Interviewer: The target is UPF0235 protein GXY02_03690, from Actinomycetota bacterium.

Target sequence: MTQTRDGGLSLAVWVTPGAQRSALAGVVDGRLRVRLAAPPVEGRANAELVRFVAQELRVTPRAVSLSAGGRSRRKLLHVAGVTLDDARRRLGL

Starting minibinder: SNNFAAELGDGYTRREAEFDLREMYELAVKYLGEERARRLYREHRELAKRSPQAFLDAVDAFFESIAQ

A model of the two together, with the target as the first chain:
Amino acid sequence: MTQTRDGGLSLAVWVTPGAQRSALAGVVDGRLRVRLAAPPVEGRANAELVRFVAQELRVTPRAVSLSAGGRSRRKLLHVAGVTLDDARRRLGL
Amino acid sequence: SNNFAAELGDGYTRREAEFDLREMYELAVKYLGEERARRLYREHRELAKRSPQAFLDAVDAFFESIAQ
Repeated sequence: MTQTRDGGLSLAVWVTPGAQRSALAGVVDGRLRVRLAAPPVEGRANAELVRFVAQELRVTPRAVSLSAGGRSRRKLLHVAGVTLDDARRRLGL
Repeated sequence: SNNFAAELGDGYTRREAEFDLREMYELAVKYLGEERARRLYREHRELAKRSPQAFLDAVDAFFESIAQ
């Protein structure tokens, strides 16, 4: 997780779709794991990831975008309007 | 390039493989049924122990197959 030049955040997450609830699933060997309450259907899981991360970081969904990993379990997100320190606190890191 | 590949694939560990094996099993029960899920688990358990990196490729293919 790194701060970008525009003052936003670059966040790598590993996702498991198909869960009953979207939740932070902790950190396993330094990698943030996220369970998503969305079917493993392309687009649906990405939309839920954006919604859930925006909720956890207390930003609007428009502040969260998928930078890479559209069909992959490994996603890279950009999040505007949040500092690294605030993100660590809010994600429990 | 940035650290995207390094952050997302490089240094994949046995602990991560064991975590992902269980996640794969739970989804396989849901999408393939319990009998096939148990077979899938047994087939991949030794791969996860022996070569976490090779297992990462296999588990990613599984998740992609059910994402269709």

Designer: Every structure and outcome here is a model's prediction, not a measurement.

Interviewer: The first variant combines Leu56Arg and Ala67Tyr. The binder's Leu56, in helix 4, rests on the target's Trp14, and Ala67, in the tail, touches the target's Pro40. Should it keep, gain or lose binding?

Designer: It is likely to gain, and becomes the parent, the design that further edits build on. Arg56 still meets Trp14, though near the target's like-charged Arg74. Tyr67 spreads across the target's Pro17, Pro40, Val41, Glu42, Ala45 and Arg71. The ring plausibly covers surface that alanine cannot reach, but neither edit can take the credit alone.

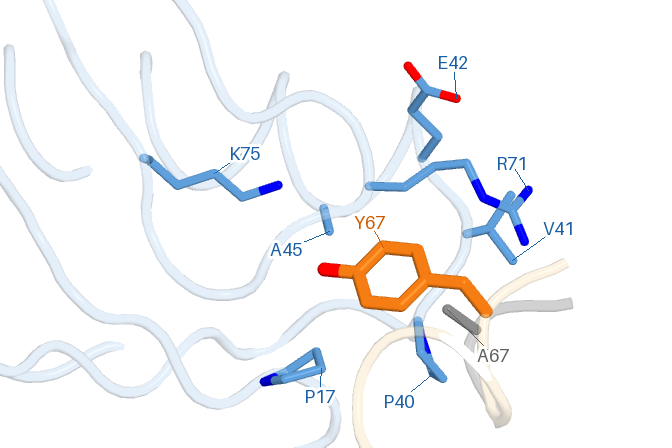
Ala67Tyr beside the target's Pro17, Pro40, Val41, Glu42 and Arg71, with the old side chain gray, the new one orange and target residues blue. In every panel, a dashed line is a polar contact in that particular model; some don't hold up in repeat predictions, and the text doesn't count them.

Interviewer: The binder's Phe19, in helix 2, lies against the target's Val28 and Arg33. What do you anticipate from Phe19Glu?

Designer: A steep predicted decline, with no reliable placement on the target. Glutamate could in principle pair with arginine, but this spot probably needs a broad nonpolar face against the valine and the arginine's stem.

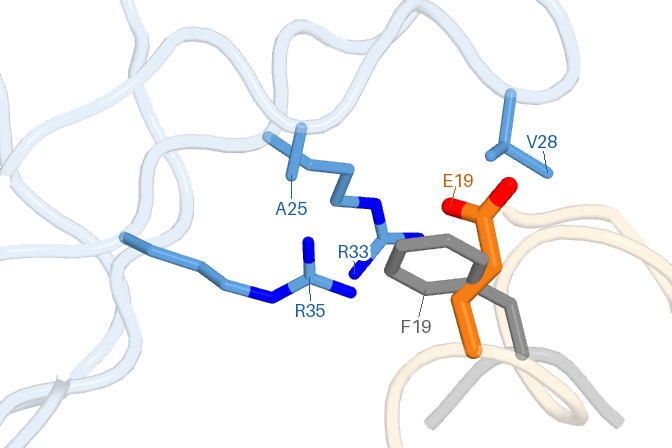
Phe19Glu, overlaid on the parent's pose, with the target's Val28 and Arg33.

Interviewer: Characterise Tyr67Glu, which replaces the binder's ring over the target's Pro17, Pro40 and their neighbours.

Designer: Unfavourable: predicted binding suffers. Glu67 only grazes Pro40, and the binder's Leu27, Tyr31 and Gln68 lose their contacts with those prolines. A charged side chain seems a poor cover for them.

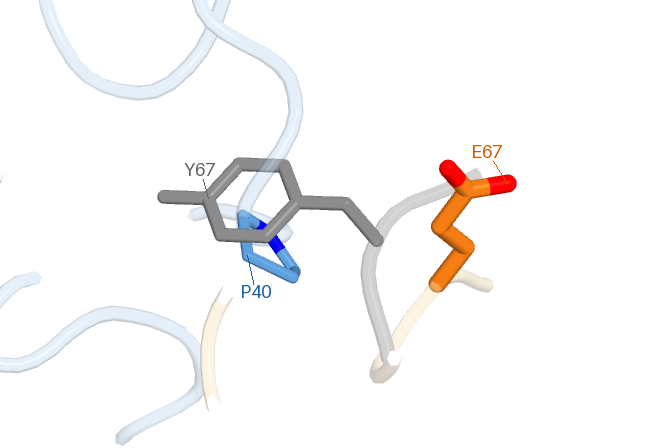
Tyr67Glu with the target's Pro40, the parent overlaid on the variant's pose.

Interviewer: Would Tyr67Leu, on that same proline patch, keep, gain or lose binding?

Designer: It is likely to lose, so tyrosine stays. Leu67 touches the target's Pro17, Gly18 and Pro40 but misses Val41, Glu42, Ala45 and Arg71. Being hydrophobic is apparently not enough without the ring's breadth.

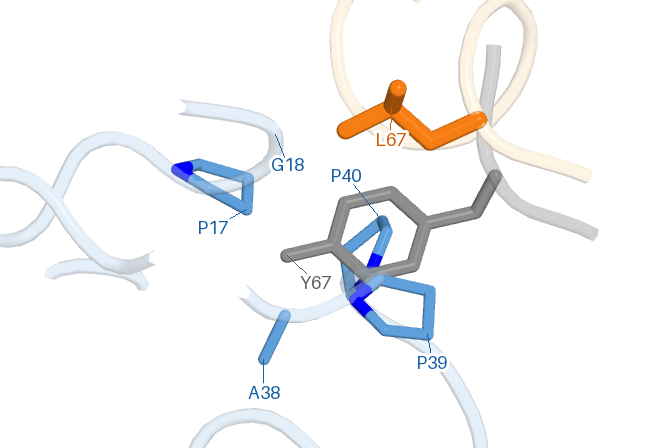
Tyr67Leu with the target's Pro17, Gly18 and Pro40, the parent overlaid on the variant's pose.

Interviewer: The binder's Val59, in helix 4, touches the target's Arg73. What would you expect of Val59Tyr?

Designer: A predicted improvement, and this is the new parent. Tyr59 also leans on Arg73, and an aromatic face may suit the flat, charged end of arginine better than valine does. Contacts shift elsewhere too: the binder's Phe63 gains the target's Ser72, while Tyr67 lets go of the target's Pro17.

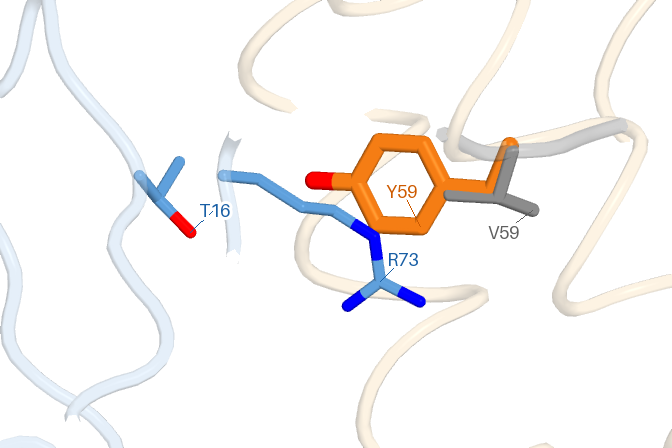
Val59Tyr with the target's Thr16 and Arg73.

Interviewer: Characterise Arg15Ser with Glu16Asp, both in the binder's helix 2. Arg15 forms a salt bridge with the target's Asp29, while Glu16 bridges to the target's Arg31 and Arg33 and touches Val28 and Asp29.

Designer: Strongly unfavourable in the prediction. Ser15 has no lasting contact, Asp16 keeps only Val28, and the binder shifts, losing helix 1 contacts. Both side chains may be too short for their partners, though this variant cannot divide the blame.

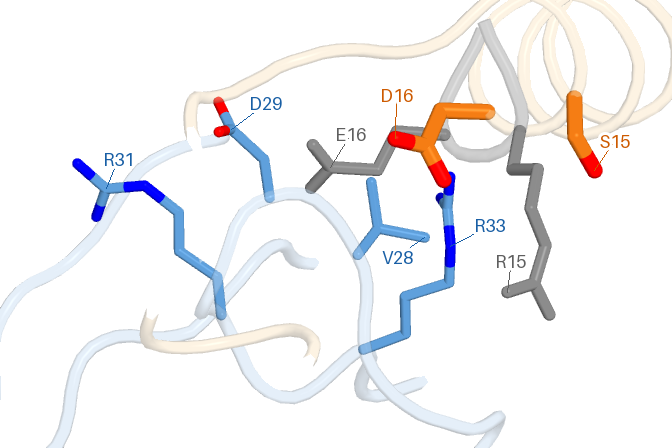
Arg15Ser and Glu16Asp with the target's Val28, Asp29, Arg31 and Arg33.

Interviewer: The binder's Glu23, in helix 2, hydrogen-bonds to the target's Thr16 and pairs with its Arg35. Does Glu23Asp keep, gain or lose binding?

Designer: It is likely to lose. Asp23 retains both interactions and also presses against Thr16, so the contacts don't explain the drop. Aspartate's weaker preference for helices is one possibility.

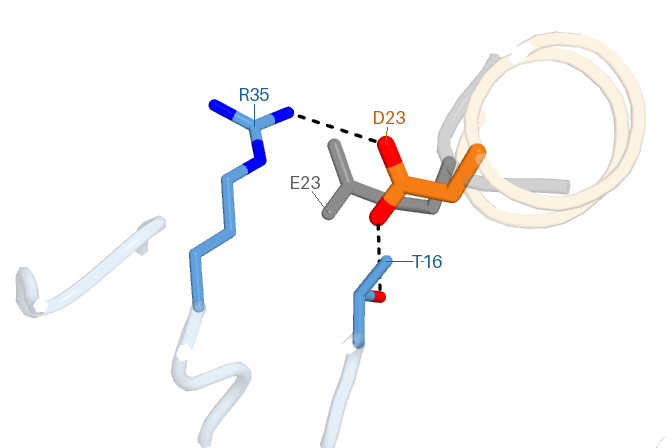
Glu23Asp with the target's Thr16 and Arg35.

Interviewer: What do you anticipate from Leu8Arg with Glu23Tyr? The binder's Leu8, in helix 1, rests on the target's Arg74, and Glu23 holds the target's Thr16 and Arg35.

Designer: A large predicted decline, with no dependable pose. One edit puts a positive charge beside Arg74, and the other removes the acid that pairs with Arg35. Either or both could be responsible.

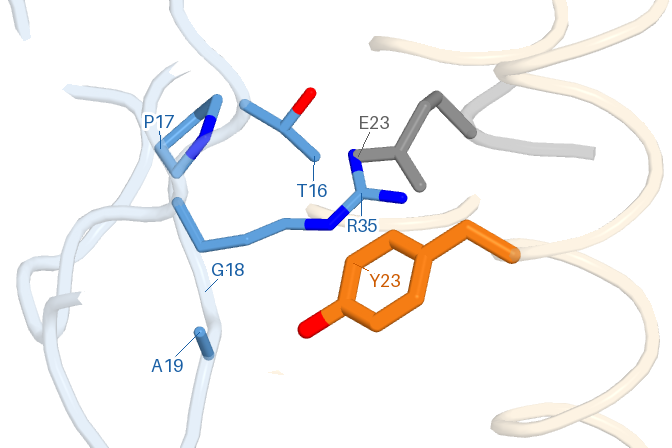
Glu23Tyr with the target's Thr16, Pro17 and Arg35.

Interviewer: Characterise Phe63Thr. The binder's Phe63, in helix 4, sits against the target's Pro17, Ser72 and Arg73.

Designer: Very unfavourable: the model finds no convincing complex. The ring spans separate stretches of the target chain, which a small, branched threonine probably cannot do.

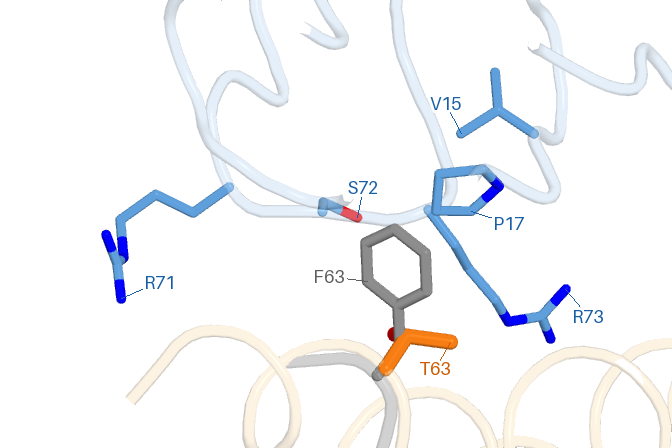
Phe63Thr, overlaid on the parent's pose, with the target's Pro17, Ser72 and Arg73.

Interviewer: Is Glu16Tyr expected to keep, gain or lose binding? It replaces the binder's acid that pairs with the target's Arg31 and Arg33.

Designer: It is likely to lose heavily, and the binder's placement becomes uncertain. Tyrosine has length but no negative charge, which suggests that these arginines need an acid within reach.

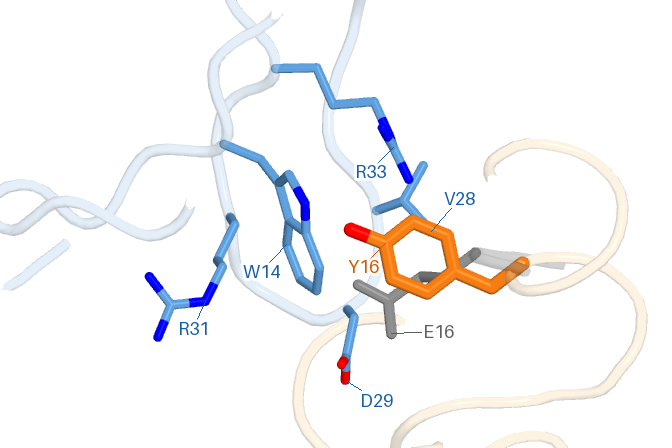
Glu16Tyr with the target's Val28, Asp29, Arg31 and Arg33.

Interviewer: What would you expect from Phe63Arg, at the binder's contact with the target's Pro17, Ser72 and Arg73?

Designer: A sharp predicted decline, without a trustworthy pose. Arginine is large, but it lacks the nonpolar ring and would bring positive charge close to the target's Arg71 and Arg73. Size alone doesn't appear to suffice.

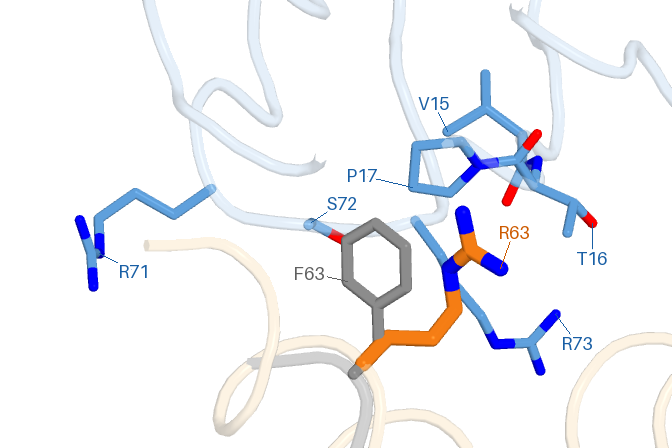
Phe63Arg, overlaid on the parent's pose, with the target's Pro17, Arg71 and Arg73.

Interviewer: Characterise Glu16Asp by itself, shortening the binder's link to the target's Arg31 and Arg33.

Designer: Strongly unfavourable: predicted binding falls even without Arg15Ser. Asp16 still pairs with Arg33 but loses Arg31, and it remains near the target's like-charged Asp29. Taken with the tyrosine variant, this suggests that both charge and length matter here.

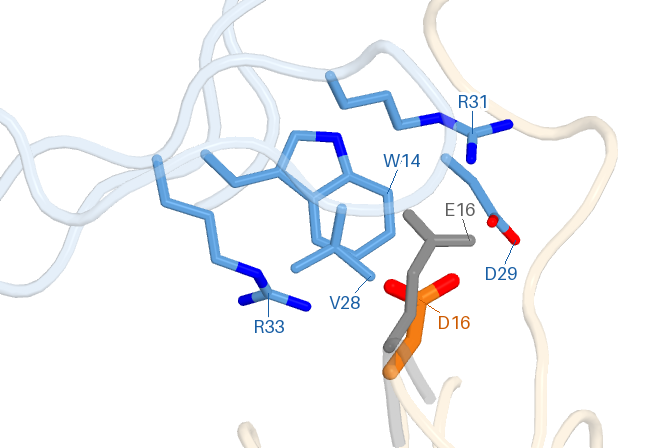
Glu16Asp with the target's Asp29, Arg31 and Arg33.

Interviewer: The binder's Asp20, in helix 2, forms salt bridges with the target's Arg33 and Arg73. Does Asp20Gln keep, gain or lose binding?

Designer: It is likely to lose a great deal. Gln20 hydrogen-bonds to Arg73 and touches the target's Trp14, but the salt bridges vanish, the binder shifts and helix 1 gives up contacts. A negative charge between these arginines probably helps hold the binder in position.

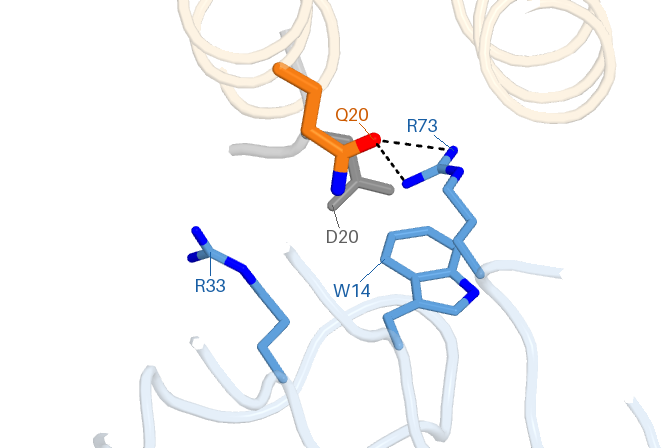
Asp20Gln with the target's Trp14, Arg33 and Arg73.

Interviewer: What do you anticipate from Phe63Ala, trimming the binder's ring that meets the target's Pro17, Ser72 and Arg73?

Designer: A large predicted decline, with no credible bound arrangement. Alanine suits a helix and adds no charge, so the missing ring is the simplest explanation, and it fits threonine and arginine too.

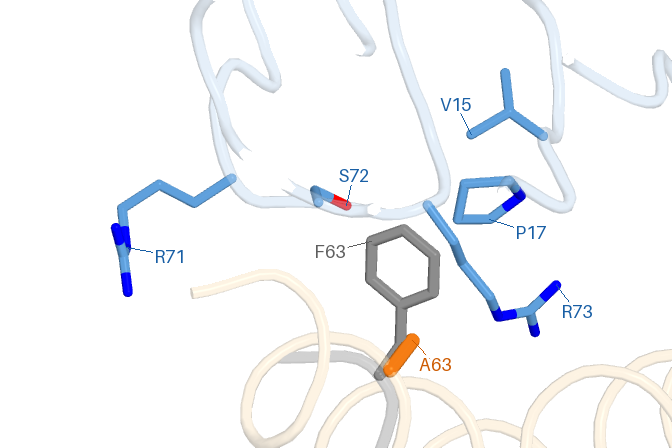
Phe63Ala, overlaid on the parent's pose, with the target's Pro17, Ser72 and Arg73.

Interviewer: Characterise Tyr67Lys. In this parent, the binder's Tyr67 covers the target's Pro40, Val41, Glu42, Ala45 and Arg71, and hydrogen-bonds to its Gly70 backbone.

Designer: Very unfavourable for predicted binding, and no pose is reliable. Lysine might pair with Glu42, but it would also approach Arg71. Like glutamate and leucine, it lacks the broad ring this patch seems to prefer.

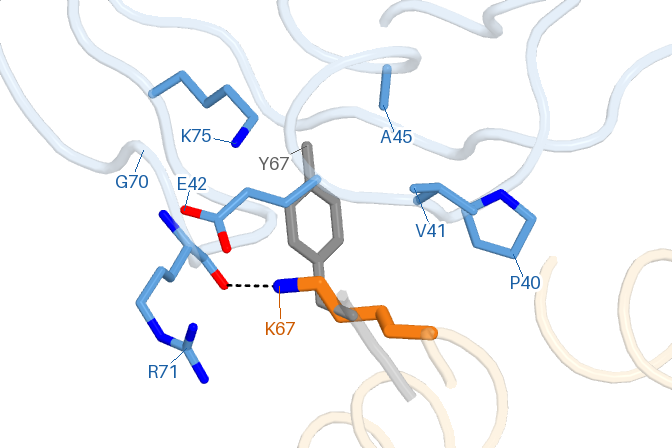
Tyr67Lys with the target's Pro40, Glu42, Gly70 and Arg71.

Interviewer: Would Arg15Gln keep, gain or lose binding? The binder's Arg15 pairs with the target's Asp29.

Designer: It is likely to lose substantially. Gln15 touches the target's Val28 and Asp29 with neither a salt bridge nor a hydrogen bond, and the binder's Glu16 stops nestling against the target's Arg33. Leaving Asp29 without a polar partner at this position may be the cost.

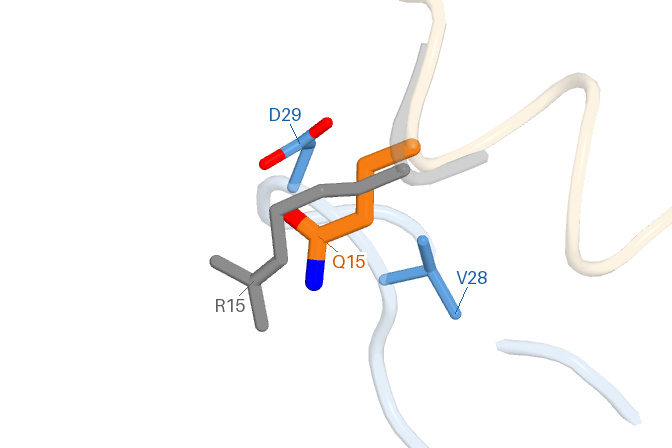
Arg15Gln with the target's Val28 and Asp29.

Interviewer: The binder's Tyr31, in helix 2, rests on the target's Pro40. What would you expect from Tyr31Phe?

Designer: Essentially no predicted change, and the parent keeps its tyrosine. Phe31 makes the same contact, so the hydroxyl seems to contribute little.

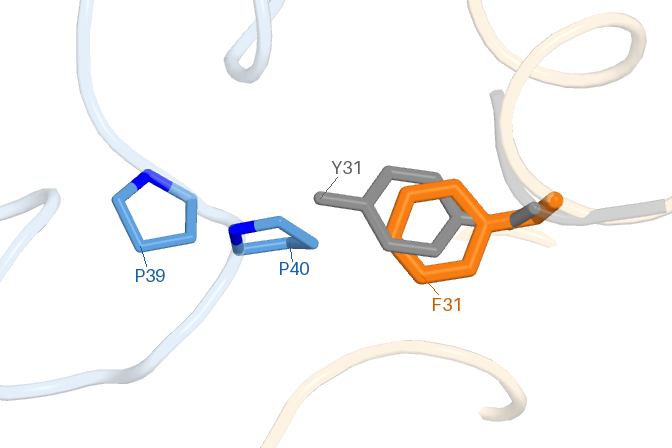
Tyr31Phe with the target's Pro39 and Pro40.

Interviewer: Characterise Arg15Asn, which also replaces the binder's salt bridge to the target's Asp29.

Designer: Favourable: predicted binding improves, and this becomes the parent. Asn15 hydrogen-bonds to Asp29, and the binder's Glu7 gains a hydrogen bond to the target's Met1 backbone. Positive charge is apparently dispensable here. A well-placed polar interaction may be what counts, since arginine and asparagine make one, whereas glutamine and serine do not.

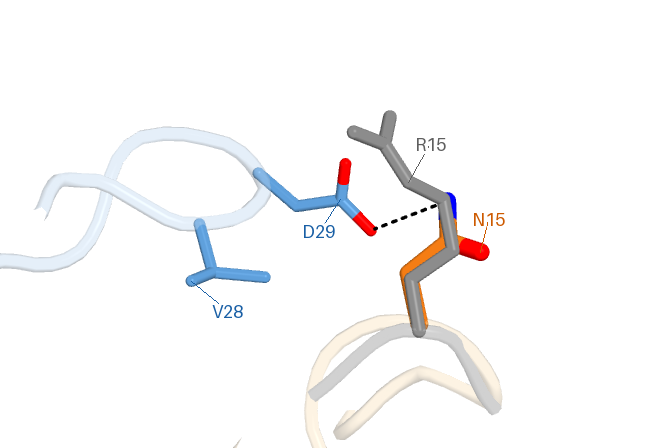
Arg15Asn with the target's Val28 and Asp29.

Interviewer: The binder's Ser1, at its N-terminus, has no persistent contact with the target. Does Ser1Ile keep, gain or lose binding?

Designer: It is likely to lose, so serine stays. Ile1 has no lasting partner either, yet the binder's Leu8 loses the target's Arg74, and Phe63 loses the target's Val15. The contacts don't reveal how the edit causes that.

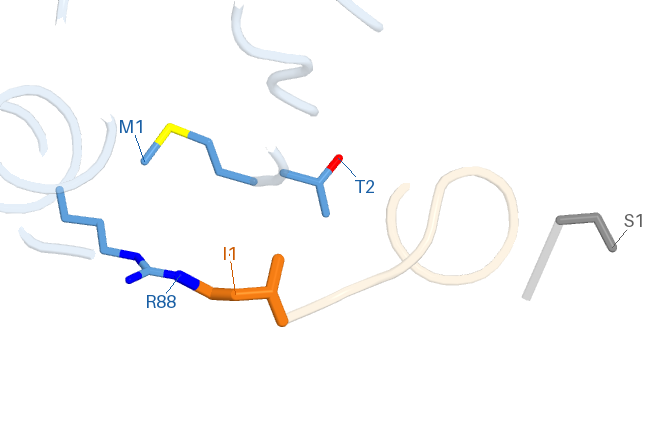
Ser1Ile with the target's Met1, Thr2 and Arg88, the parent overlaid on the variant's pose.

Interviewer: Which design comes out best overall?

Designer: The one carrying Arg15Asn, Leu56Arg, Val59Tyr and Ala67Tyr. It is predicted to bind far better than the starting design, with a confidently modelled interface.

Final sequence: SNNFAAELGDGYTRNEAEFDLREMYELAVKYLGEERARRLYREHRELAKRSPQAFRDAYDAFFESIYQ

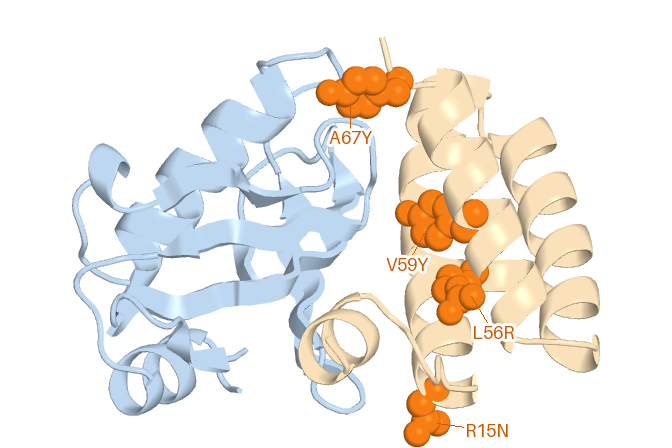
The final complex, with the target pale blue, the binder pale orange and side chains that differ from the start as orange spheres.

Interviewer: What does this target want from a binder?

Designer: The predictions favour acids of the right length facing its arginines. Along the binder's helix 2, that means Glu16 for the target's Arg31 and Arg33, Asp20 for its Arg33 and Arg73, and Glu23 for its Arg35 and Thr16. At the binder's position 15, they favour asparagine, hydrogen-bonded to the target's Asp29.

They also favour aromatic rings: the binder's Phe19 on the target's Val28 and Arg33, Tyr59 on Arg73, Phe63 across Val15, Pro17, Ser72 and Arg73, and Tyr67 over Pro40, Glu42 and Arg71. The binder's position 31 accepts tyrosine or phenylalanine, while the value of its Arg56 alone is unknown.

They argue against smaller or charged replacements for the rings at binder positions 19, 63 and 67, against shortening the glutamates at 16 and 23, and against neutralising 16 or 20. Similar chemistry is no guarantee, since glutamine and asparagine at position 15 move predicted binding in opposite directions.